# Substitutions in an antibody against a cyanobacterial DUF2283 protein

The target is a DUF2283 domain-containing protein from Cyanobacteriota, and the sequence shown may be just one domain of it. Its binding site consists of strands bearing hydrophobic and charged side chains, together with two loop segments.

Target sequence: MALTQSIEISRYLNIAKALQTVEQRSCWMMFDAEADVLYINFQNPAQAATDSEVTDDDVVIRYIGDQVIGLTILSVSQR

The binder is an antibody Fv with a heavy chain (HC) and a light chain (LC).

Starting sequences: VH: EVKLVESGGDLVKPGGSLKLSCAASGFDFEFFAFSWVRQTPDKRLEWVATIAEDADEKYYPDSVKGRFTISRDNAKNTLYLQIDSLKSEDTAIYFCARELDELLFYYWGQGTSVTVSS VL: DIVMTQSPATLSVTPGDRVSLSCRASQTVNGFLHWYQQKSHESPRLLIKFASKLESGIPSRFSGSGSGSDFTLSINSVEPEDVGVYYCQNSYSLPATFGGGTKLEIK

All structures and outcomes here are computed predictions, untested by experiment. Numbering is sequential along each chain, and residues without an HC or LC label belong to the target. Each variant is built on and compared with the reference, the best design so far, beginning with the starting Fv.

## HC D101Y/E102V/Y106W

HC Asp101 rests against Val60 and hydrogen-bonds to Thr72, while HC Tyr106 contacts Ala35. HC Glu102 lies along Ala48 and Ala49, hydrogen-bonds to the Ala49 backbone and forms a salt bridge with Arg62.

The variant is predicted to impair binding severely and cannot be placed reliably on the target. Losing both CDR-H3 carboxylates is a plausible cause, though added bulk may contribute.

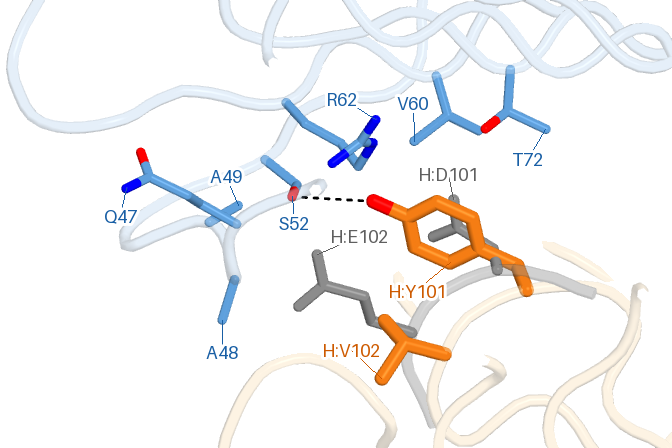
HC D101Y/E102V near Ala49, Val60, Arg62 and Thr72, with old side chains gray, new ones orange and target residues blue. The close-ups each come from a single predicted structure, whose polar contacts are dashed; the discussion ignores those that don't recur across predictions.

## HC F31Y/F32V/Y106H

In CDR-H1, HC Phe31 grazes Met30, and HC Phe32 lies against Met30 and Tyr39. HC Tyr106 contacts Ala35.

These substitutions are predicted to be deleterious. The binding geometry becomes uncertain, but valine may be too short to cover the patch that HC Phe32 occupies.

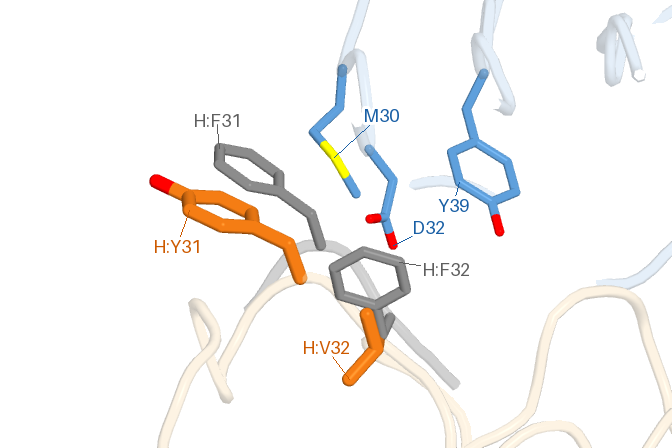
HC F31Y/F32V beside Met30, Asp32 and Tyr39.

## HC D54S/Y106P and LC F50L

HC Asp54 touches Pro45 and hydrogen-bonds to Gln47, and HC Tyr106 meets Ala35. LC Phe50 covers Val54, Val60 and Leu74.

The combination is predicted to destabilize the complex, and no dependable arrangement emerges. Leucine may fit the hydrophobic patch less well than a flat ring, or proline may distort CDR-H3.

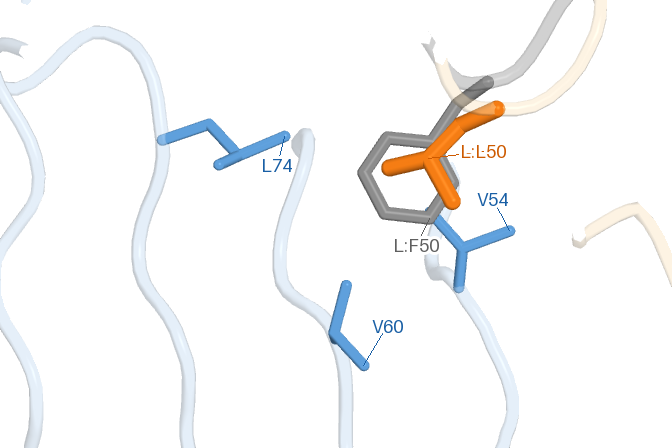
LC F50L with Val54, Val60 and Leu74.

## HC R98Y/L100I

HC Arg98 forms a salt bridge with Asp32. HC Leu100 contacts Val37 and makes a backbone hydrogen bond to Tyr39.

The pair is predicted to be neutral, so the starting design remains the reference. HC Tyr98 only brushes Asp32, Glu34 and Ala35, HC Ile100 contacts Ala35, and CDR-H2 loses contacts with Pro45 and Gln47. Gains elsewhere may compensate: HC Asp101 takes over the backbone bond to Tyr39, HC Val2 reaches Glu34, and HC Phe32 meets Asp32.

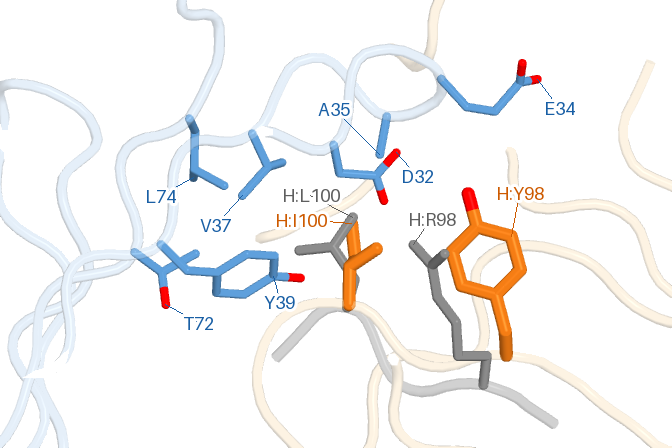
HC R98Y/L100I among Asp32, Glu34, Ala35, Val37 and Tyr39.

## HC E57S/R98N and LC F50W

HC Glu57 lies against Gln47 and hydrogen-bonds to the Ala48 backbone. HC Arg98 pairs with Asp32, and LC Phe50 covers the Val54 patch.

Together the changes are predicted to impair binding greatly, leaving the Fv's position unresolved. Since the preceding variant tolerates losing HC Arg98, the shortened HC Ser57 or bulky LC Trp50 may matter more.

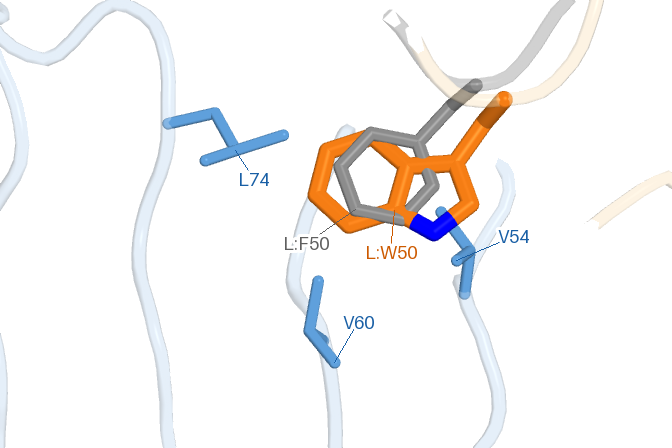
LC F50W with Val54, Val60 and Leu74.

## HC Y59T and LC F32S

HC Tyr59 contacts Ala48, and LC Phe32 lies across the strand from Ser52 to Val54.

This variant is predicted to be deleterious. Neither small replacement keeps a consistent contact, and neighbors lose contacts with Gln47, Ala48 and Val60. HC Tyr107 gains interactions with Asp32 and Glu34, apparently too little to replace two rings.

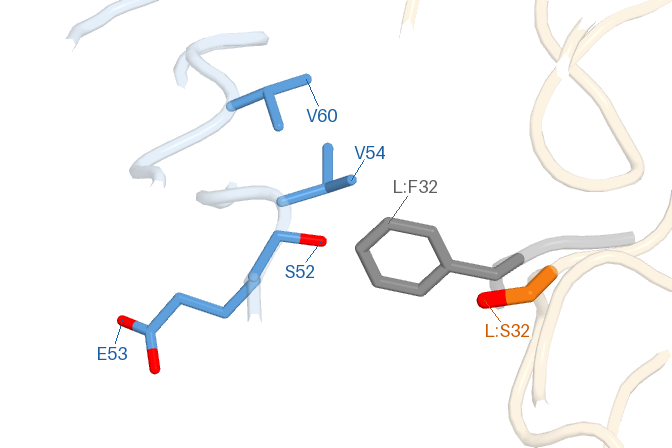
LC F32S near Ser52, Glu53, Val54 and Val60.

## HC A52Y/E102D and LC N30D

HC Ala52 has no persistent target contact, and LC Asn30 grazes Val54. HC Glu102 lies along Ala48 and Ala49, bonding to the Ala49 backbone and Arg62.

The substitutions are predicted to improve binding, and this variant becomes the reference. HC Tyr52 reaches Gln47 and Ala48, while the shorter HC Asp102 preserves both polar interactions. LC Asp30 stays clear of the target. HC Glu57 gains contact with Ala48 and LC Lys53 with Leu74, although HC Asp54 loses its hydrogen bond. Fuller coverage of the Gln47 loop is a likely benefit, but no substitution is tested alone.

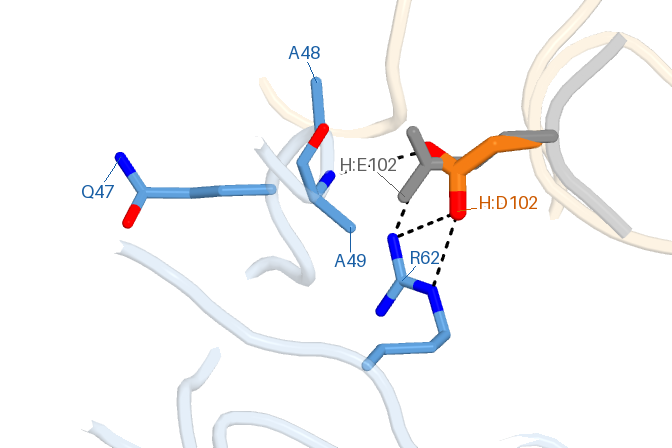
HC E102D beside Gln47, Ala48, Ala49 and Arg62.

## HC Y52M/E57Q/D101Y

HC Tyr52 and HC Glu57 both contact Gln47 and Ala48, the glutamate also bonding to the backbone. HC Asp101 meets Val60 and Thr72.

The changes are predicted to destabilize the complex markedly, and yield no trustworthy geometry. Both variants containing HC Tyr101 fare poorly, suggesting that a large ring crowds this spot.

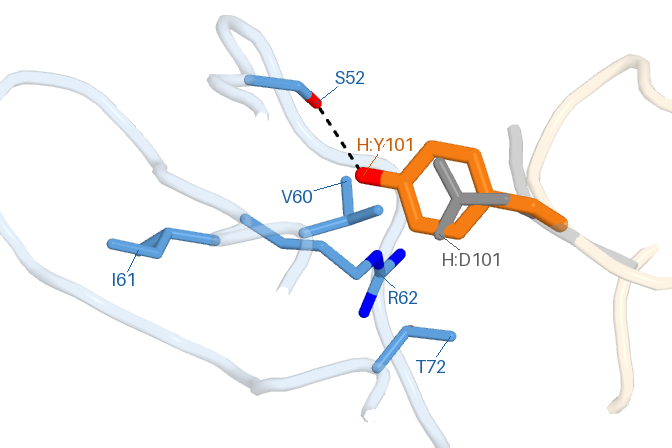
HC D101Y near Ser52, Val60, Arg62 and Thr72.

## HC Y52E/D101P

HC Tyr52 covers Gln47 and Ala48, and HC Asp101 hydrogen-bonds to Thr72 beside Val60.

This pair is predicted to be strongly deleterious, with no well-defined binding mode. Proline cannot make that side-chain bond and restricts the backbone, while glutamate adds charge to an already acidic CDR-H2. Either could be responsible.

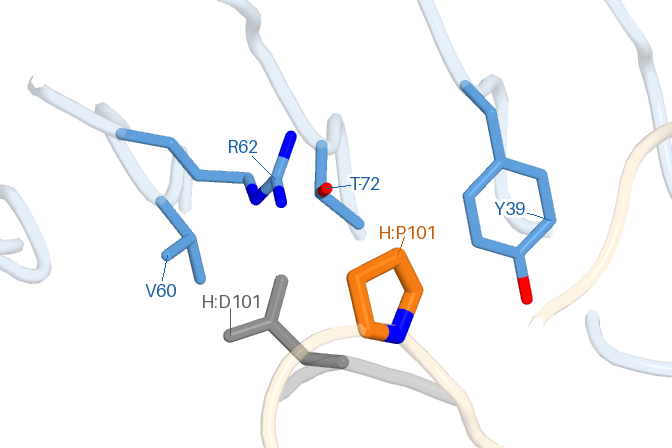
HC D101P near Tyr39, Val60, Arg62 and Thr72.

## HC L100N/D102T

HC Leu100 contacts Val37 and bonds through its backbone to Tyr39. HC Asp102 engages Ala49 and Arg62.

The variant is predicted to impair binding severely, and its placement is uncertain. Asparagine is probably a poor partner for hydrophobic Val37, and threonine cannot form a salt bridge.

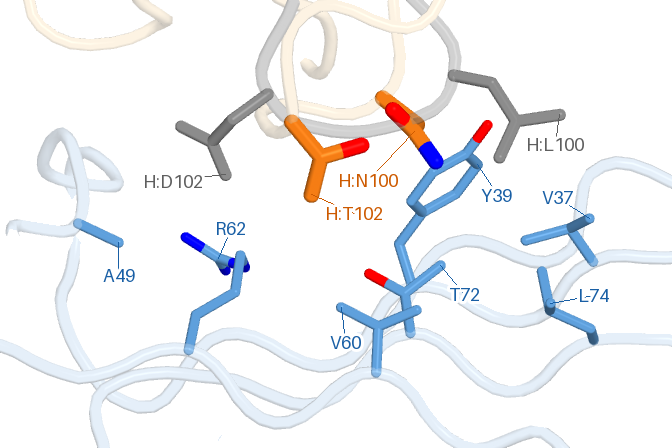
HC L100N/D102T with Val37, Tyr39, Ala49 and Arg62.

## HC D102T and LC F32H

HC Asp102 bonds to Ala49 and Arg62, while LC Phe32 spans Ser52, Glu53, Val54 and, in this reference, Val60.

These substitutions are predicted to destabilize the complex greatly. HC Thr102 has no lasting contact, LC His32 only skims Ser52 and Glu53, and CDR-H2 loses its hold on Gln47 and the Ala48 backbone. New contacts at Met30 and Asp32 apparently cannot offset the lost salt bridge and valine coverage.

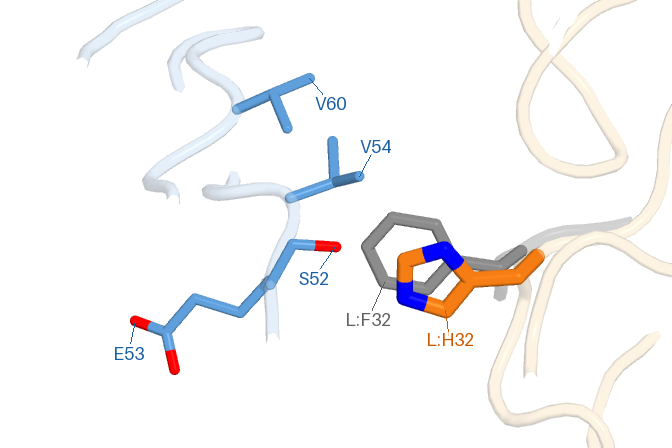
LC F32H beside Ser52, Glu53, Val54 and Val60.

## HC Y59N and LC F50R

HC Tyr59 touches Ala48, and LC Phe50 sits on Val60 and Leu74.

The pair is predicted to be highly deleterious, and no reliable complex is obtained. Both substitutions put polar groups against nonpolar surface, which is probably especially costly for charged arginine.

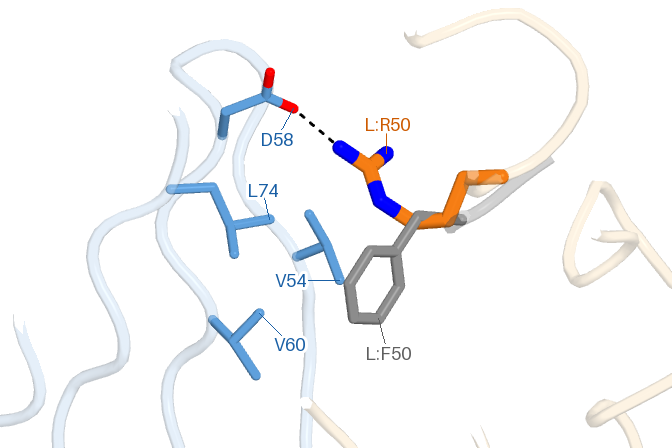
LC F50R near Val54, Asp58, Val60 and Leu74.

## HC E53Q and LC K53L

HC Glu53 lightly touches Pro45 and Ala46. LC Lys53 contacts Asp58 and Leu74, forming a salt bridge with the aspartate.

The variant is predicted to stabilize the complex and becomes the reference. HC Gln53 remains peripheral, LC Leu53 keeps both contacts without the salt bridge, and HC Phe31 settles against Met30 and Tyr39. Leucine may suit Leu74 better than lysine does, although removing a charge from CDR-H2 could also help.

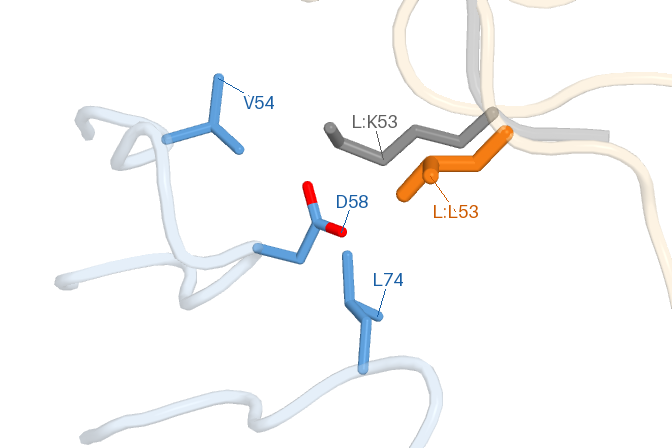
LC K53L with Val54, Asp58 and Leu74.

## HC Y52F/D102L

HC Tyr52 lies against Gln47 and Ala48, and HC Asp102 bonds to Ala49 and Arg62.

The changes are predicted to impair binding sharply. HC Phe52 retains the tyrosine's contacts, whereas HC Leu102 merely grazes Ala49. HC Glu57 also loses contact with Gln47, and HC Asp101 with Val60. The missing carboxylate is the likelier cause.

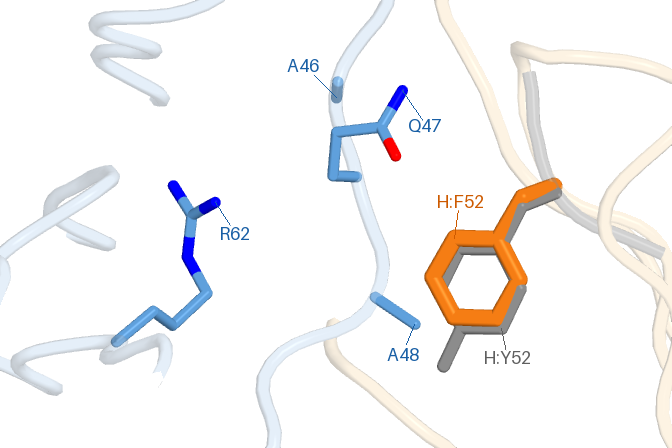
HC Y52F near Ala46, Gln47, Ala48 and Arg62.

## HC D101T and LC Y92R

HC Asp101 contacts Val60 and hydrogen-bonds to Thr72. LC Tyr92, in CDR-L3, has no regular target partner.

This combination is predicted to be neutral and is not carried forward. HC Thr101 only brushes Arg62 and Thr72, and LC Phe32 loses Val60, but LC Arg92 forms a salt bridge with Asp51. That gain may balance the losses.

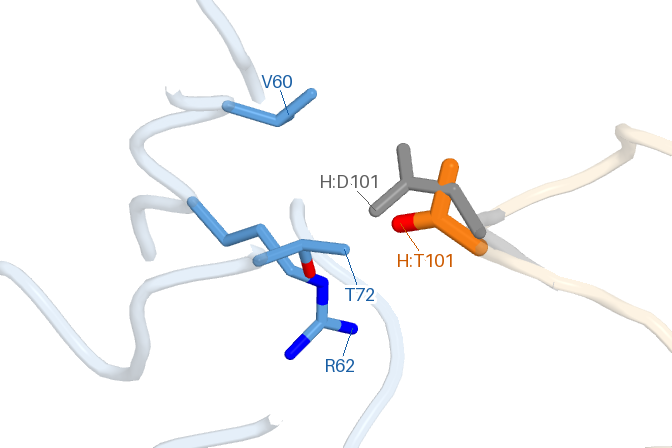
HC D101T beside Val60, Arg62 and Thr72.

## The resulting design

The best design carries HC A52Y/E53Q/E102D and LC N30D/K53L. It is predicted to improve binding greatly over the starting Fv, with moderate confidence in the modelled interface.

Final sequences: VH: EVKLVESGGDLVKPGGSLKLSCAASGFDFEFFAFSWVRQTPDKRLEWVATIYQDADEKYYPDSVKGRFTISRDNAKNTLYLQIDSLKSEDTAIYFCARELDDLLFYYWGQGTSVTVSS VL: DIVMTQSPATLSVTPGDRVSLSCRASQTVDGFLHWYQQKSHESPRLLIKFASLLESGIPSRFSGSGSGSDFTLSINSVEPEDVGVYYCQNSYSLPATFGGGTKLEIK

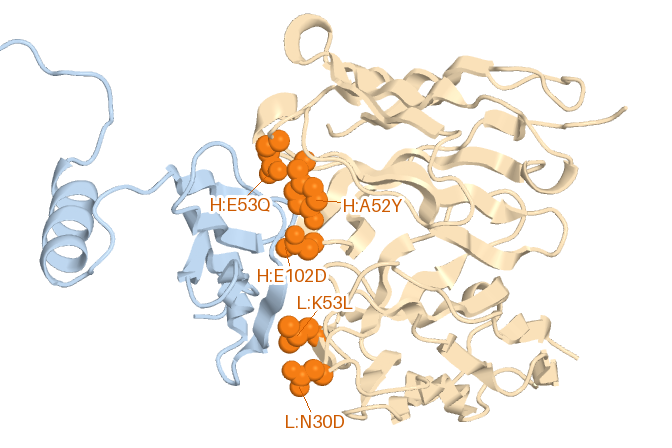
The whole final complex, with the target pale blue, the binder pale orange and side chains that differ from the start as orange spheres.

## What the target asks of a binder

Because substitutions occur in groups, preferences at single positions are inferences. The predictions most consistently favor a carboxylate at HC 102, facing Arg62 and the Ala49 backbone: every variant with an uncharged residue there fares much worse. Beside it, they favor a small polar residue at HC 101 near Thr72 and a hydrophobic one at HC 100 near Val37.

Around this center, they favor phenylalanines at LC 32 and LC 50 over Val54, Val60 and Leu74, and at HC 31 and HC 32 against Met30 and Tyr39. The loop bearing Gln47 and Ala48 is well served by HC Tyr52, HC Glu57 and HC Tyr59, and LC Leu53 suits the edge at Leu74. The salt bridges to Asp32 and Asp58 appear replaceable.

The changes to avoid, on these predictions, are neutralizing HC 102, placing tyrosine or proline at HC 101, and exchanging the interface's aromatic rings for small or charged side chains.